Engineer: The binder covers a mostly helical surface of a ParB/Sulfiredoxin domain-containing protein from Planctomycetia, where leucines, isoleucines and cysteines lie among many arginines.

The target sequence is: MDDWTEGEIRAIAVAMIGERYRRYRLPDAAAEAAMVGSMARYGQIAPLAVCLRQEGPEVLDGFKRLAAAKTLPAVTVLQARLVVADEPTAKAIILGLNGIGARMKELEEAWIVHALVREDGLSQHQVAELLGRHKSWVCRRLALLERLSEECARICGWGCCRRRWPGS

The starting design, a 65-residue minibinder with two helices, is: NSKRSKEQREEDERILKLLDEQIEAYKKMYDEAEKEGDEEKMDIAADKLLELLLMKVETEMEMAQ

The predicted pose of the binder on its target:
Amino acid sequence: MDDWTEGEIRAIAVAMIGERYRRYRLPDAAAEAAMVGSMARYGQIAPLAVCLRQEGPEVLDGFKRLAAAKTLPAVTVLQARLVVADEPTAKAIILGLNGIGARMKELEEAWIVHALVREDGLSQHQVAELLGRHKSWVCRRLALLERLSEECARICGWGCCRRRWPGS
Amino acid sequence: NSKRSKEQREEDERILKLLDEQIEAYKKMYDEAEKEGDEEKMDIAADKLLELLLMKVETEMEMAQ
């Protein structure tokens, strides 16, 4: 623990991993059950994100993986990546990272909006009328997609992000 | 709307730095999975990367207001 450097992944005993920040999460029993099945079949696929506190590591991301491990007797350790964060930053990370599911829905909406404009030739105003949304909602989805594609190109030359893009 | 406080801007900058660290971590996971030919792990890392990049873009767009 004392020589654990930021970004380093280590195996940590499930019993030592704290859930101090779980109180800020909405329960999702279906997703938790799906995670148990996934972990039983494939093991831990992605490391948890943890920060260090006086009593030990505390989860910032991976609450479902931790919960699944606690129900699976064969899973006694989990891989975890250290994130250095003070209390306000830890909470901000939890809010941002654990809202990812909602953001993926917004990405799916953006792909549809983009297709309506690019493939069907609709103006943003026409898309807004068709979908029953405000023009700003449409504009935001287009801006998000444009900015996201720029970042995907910068980070990985599109190699990784293309796996999740429609028509790949 | 466009009137973010100084405290919010400073917090957003800290969040962006942490997002960049997480993006780098999952890119390394993706690259390692690719070398191993582990398609399923590649998909999981790619999902996480895409979600993190969305969070980064949204934060940057809000900061630009």

How do they meet?

Analyst: Mainly through the binder's second helix. All structures and outcomes here are a model's predictions, plausible but not measured.

Engineer: What does I15H/E21D/D47A do?

Analyst: It ranks about level with the start, which remains the working design. In helix 2, Ala47 still touches target Arg164 but lacks the aspartate's salt bridge, while positions 15 and 21 in helix 1 make little or no contact either way. The bridge seems dispensable, although a shift in pose clouds that reading.

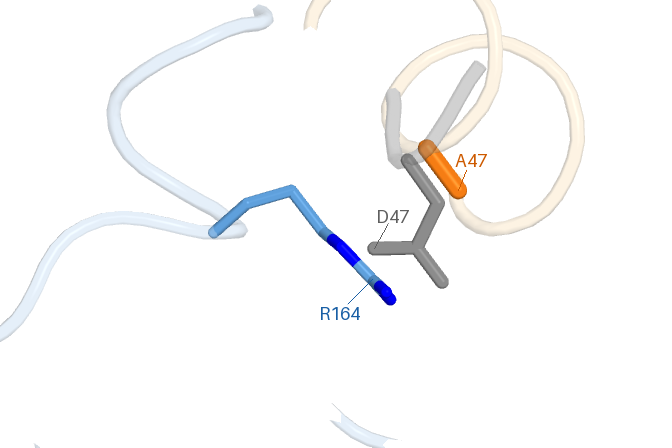
D47A beside target Arg164, with the old side chain gray, the new one orange and the target blue. The close-ups each come from a single predicted structure, whose polar contacts are dashed; only those that persist from model to model count as bonds in the text.

Engineer: And L50F/E62D/A64E?

Analyst: Predicted affinity increases, and this becomes the working design. Phe50 keeps the leucine's contacts with target Leu107, Leu148, Cys161, Arg164 and Trp165, and adds Cys152. Further along helix 2, Asp62 and Glu64 form new salt bridges with target Arg140 and Arg147, respectively. Fuller packing and charge pairing could both contribute.

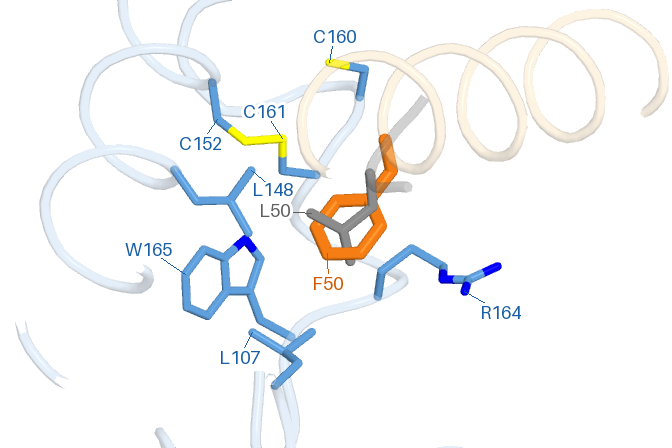
L50F among target Leu107, Leu148, Cys152, Cys161 and Trp165.

Engineer: What about F50A/E58K/D62E?

Analyst: The mutant ranks lower. It has no reliable pose, so its contacts are unknown. Alanine removes the ring from that largely hydrophobic pocket, and D62E alters the partner of target Arg140, but neither can be separated from the charge reversal at binder position 58.

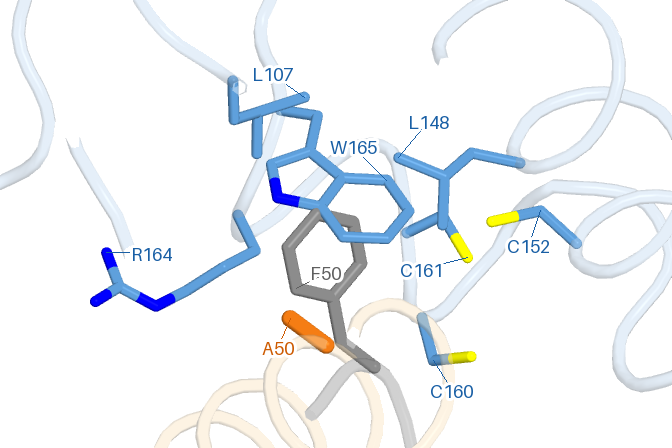
F50A with target Leu107, Leu148, Cys152 and Trp165.

Engineer: How does K56H fare?

Analyst: Predicted affinity is essentially unchanged, so Lys56 stays. Histidine gives up a salt bridge to target Glu151 but also escapes the like charge of target Arg154. The two effects may cancel.

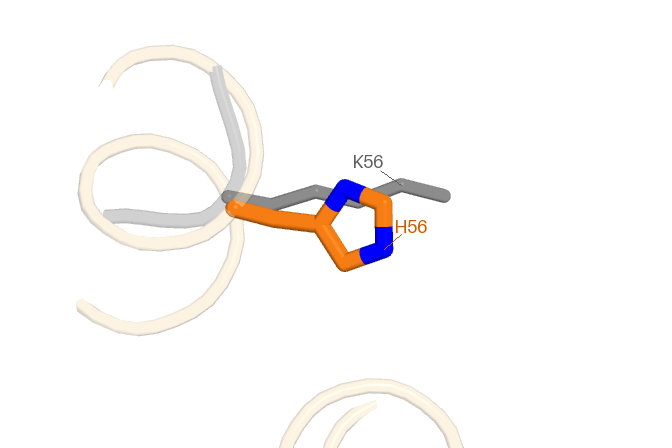
K56H, with the old binder laid onto the new pose and no target residue near enough to draw.

Engineer: What happens with F50W?

Analyst: It is inferior by the score. Tryptophan reaches target Trp111 but loses Leu148, Arg164 and Trp165, and binder Leu53 comes off target Cys152. The larger ring probably fits the pocket less well.

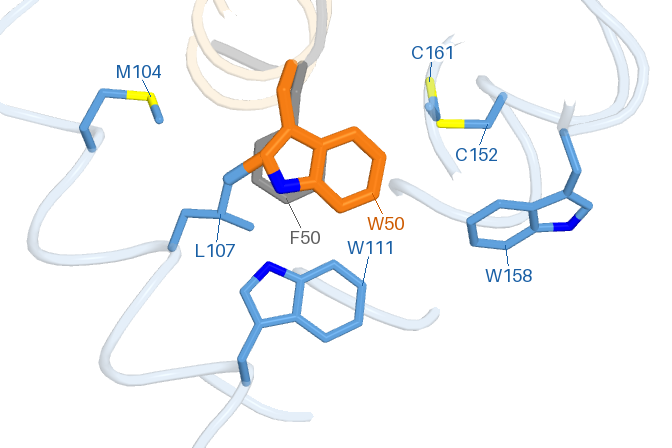
F50W near target Leu107, Trp111, Cys152 and Cys161, with the old binder laid onto the new pose.

Engineer: And K56W/M61F?

Analyst: Predicted affinity decreases sharply, and the binder cannot be placed with confidence. Binder Lys56 pairs with target Glu151, and Met61 lies against target Arg140, Ala143, Leu144 and Arg147. Rigid rings may not fit where these flexible chains do, though either could be responsible.

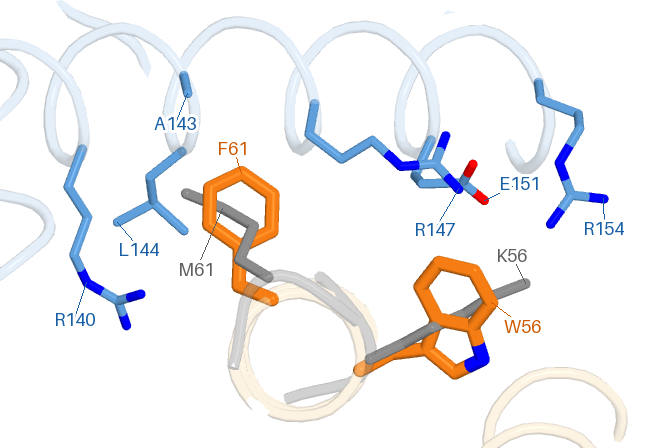
M61F and K56W with target Arg140, Leu144, Arg147, Glu151 and Arg154.

Engineer: What does E58D/M61S/E64Q give?

Analyst: A mutant that ranks far lower, with no trustworthy pose. Serine removes most of the greasy side chain at 61, glutamine removes the charge that pairs with target Arg147, and position 58 stays acidic. Lost packing and pairing are plausible causes.

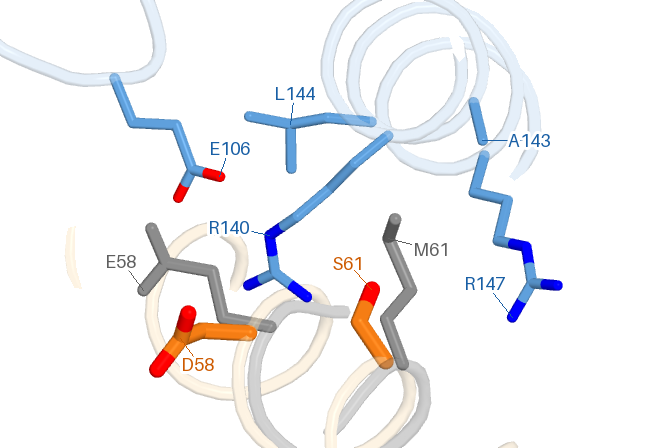
E58D and M61S laid onto the earlier pose, near target Glu106, Arg140, Leu144 and Arg147.

Engineer: How about M55D?

Analyst: It is superior by the score and joins the working design. Neither methionine nor aspartate at this helix 2 position holds a steady contact at this stage, and the pose shifts. The contacts do not explain the gain.

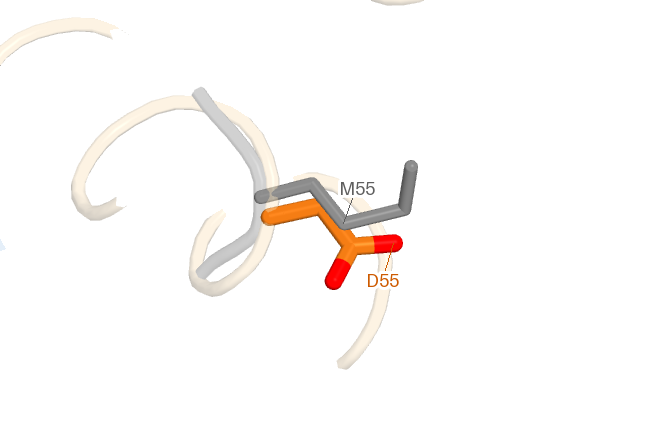
M55D, with no target residue close enough to draw.

Engineer: With Asp55 in place, what does F50W do?

Analyst: Predicted affinity decreases greatly. Tryptophan touches the same target residues as phenylalanine, but the pose moves, parting binder Leu53 from target Glu151 and binder Leu54 from target Leu148. The extra bulk may be accommodated at its neighbours' expense.

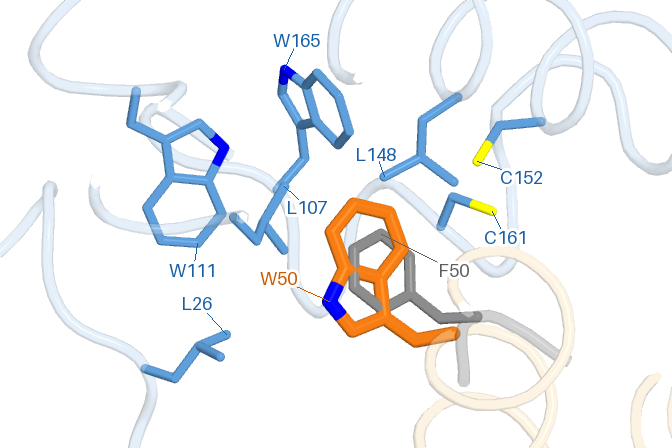
F50W among target Leu107, Trp111, Leu148, Cys161 and Trp165.

Engineer: And A46I/M61Y/E64D?

Analyst: That mutant ranks lower. Ile46 adds target Cys161 and Arg164 to alanine's contact with Cys160. However, Tyr61 lacks methionine's contact with target Arg147, and the shorter Asp64 loses the salt bridge to it. Releasing that arginine may outweigh the added packing.

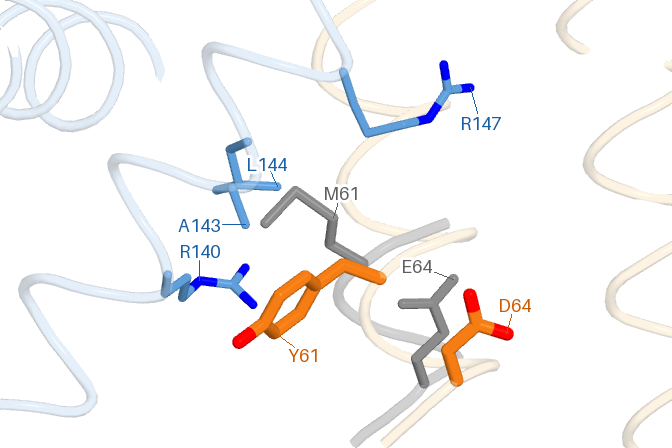
M61Y and E64D beside target Arg140, Ala143, Leu144 and Arg147.

Engineer: What about F50V?

Analyst: Predicted affinity decreases. Valine keeps only target Arg164, losing Leu107, Leu148, Cys161 and Trp165. It appears too small for a pocket where tryptophan appears too large.

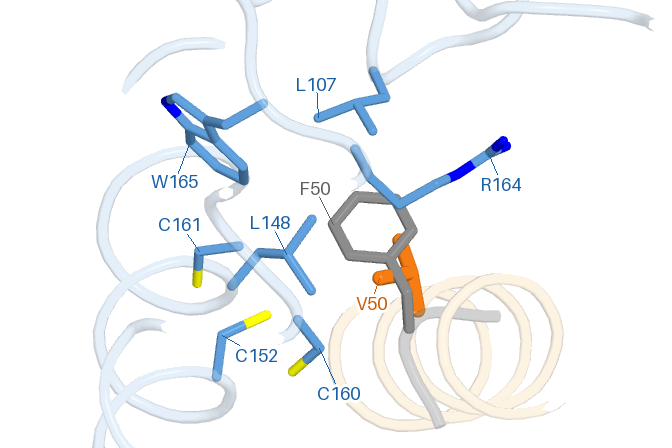
F50V with target Leu107, Leu148, Cys161, Arg164 and Trp165.

Engineer: How does E11Q/E58A compare?

Analyst: It ranks far higher and becomes the working design. Ala58 removes a negative charge near target Glu106 and rests against target Arg103. The pose shifts, and helix 1 gains contacts: Gln11 meets target Ala92, where the glutamate had no steady partner, binder Arg14 meets target Ile93, and binder Ile15 meets target Ile93 and Gly96. Binder Lys56 loses its salt bridge. Less repulsion and broader packing probably help, but neither substitution can take sole credit.

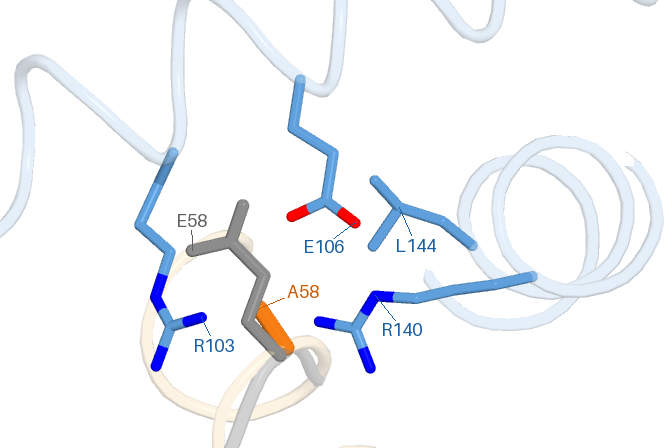
E58A near target Arg103, Glu106, Arg140 and Leu144, with the old binder laid onto the new pose.

Engineer: What does L49I/L53M do?

Analyst: It is inferior by the score. Both positions keep their target partners, Cys160 for 49 and Glu151, Cys152 and Ile155 for 53. Elsewhere, binder Lys27 and Asp43 lose hydrogen bonds, although Lys56 regains its bridge. Side-chain shape may subtly alter the seating, but the local contacts do not settle it.

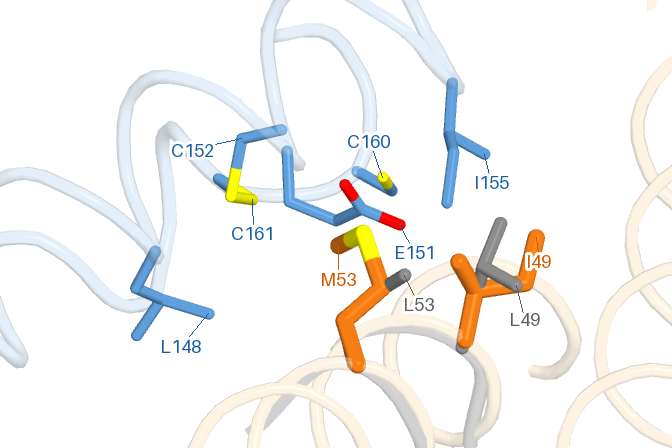
L53M and L49I beside target Glu151, Cys152, Ile155 and Cys160.

Engineer: And E21K/D43R?

Analyst: Predicted affinity decreases. In the current pose, binder Glu21 touches target Pro47 and pairs with Arg81, whereas lysine holds neither. Binder Asp43 pairs with target Arg164, whereas arginine brings a like charge beside target Arg163. Both reversals look poorly suited to this basic surface.

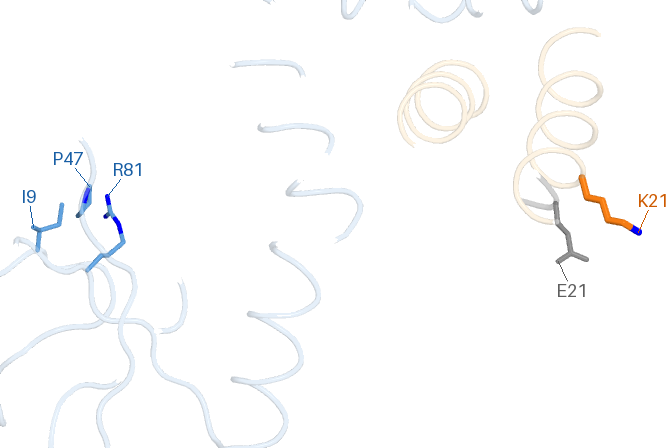
E21K near target Ile9, Pro47 and Arg81.

Engineer: What about Q11L/K41Y/L54V?

Analyst: The mutant ranks lower. Leu11 keeps target Ala92 and adds Ile93, which binder Arg14 and Ile15 lose. Tyr41 touches target Tyr42, as the lysine does. Val54 loses leucine's contacts with target Leu107 and Leu144, so thinner central packing is one likely cause, alongside the disturbance of helix 1.

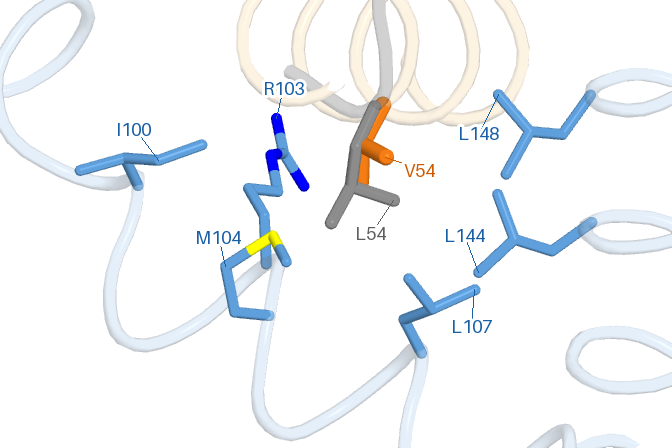
L54V among target Arg103, Met104, Leu107, Leu144 and Leu148.

Engineer: How does K17R/D55S/A58E fare?

Analyst: It is far inferior by the score. Binder position 17 has no steady partner either way. Ser55 loses the salt bridge that Asp55 now makes with target Arg103. Glu58 forms its own bridge to that arginine but again sits near target Glu106. That repulsion and the loss of Asp55 may both count.

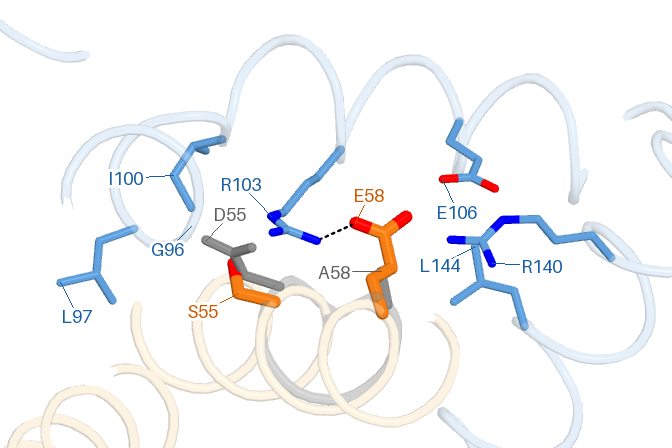
A58E and D55S near target Ile100, Arg103, Glu106 and Leu144.

Engineer: Which design is best overall?

Analyst: The one carrying E11Q/L50F/M55D/E58A/E62D/A64E, which ranks far higher than the start and has a confidently predicted interface.

Its sequence is: NSKRSKEQREQDERILKLLDEQIEAYKKMYDEAEKEGDEEKMDIAADKLFELLLDKVATEMDMEQ

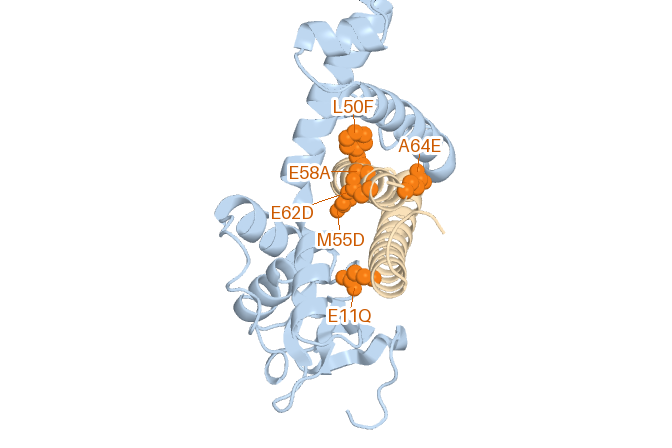
The whole final complex, with the target pale blue, the binder pale orange and side chains that differ from the start as orange spheres.

Engineer: So what does this target want from a binder?

Analyst: The predictions favor a closely fitted hydrophobic face on helix 2, bordered by acids. The clearest preference is phenylalanine at binder position 50, where both tryptophan and valine rank lower. Aspartate at 55 also helps on its own and ultimately pairs with target Arg103.

The other preferences come from combined substitutions and are less certain. They favor leucines at binder positions 49, 53 and 54, flexible Met61, small neutral Ala58, and helix 1 lying against the target through Gln11, Arg14 and Ile15. Binder Glu21, Asp43, Asp62 and Glu64 suit target Arg81, Arg164, Arg140 and Arg147, respectively. The predictions disfavor rings or serine at binder position 61, positive charges facing the target's arginines, and an acid at 58 beside target Glu106.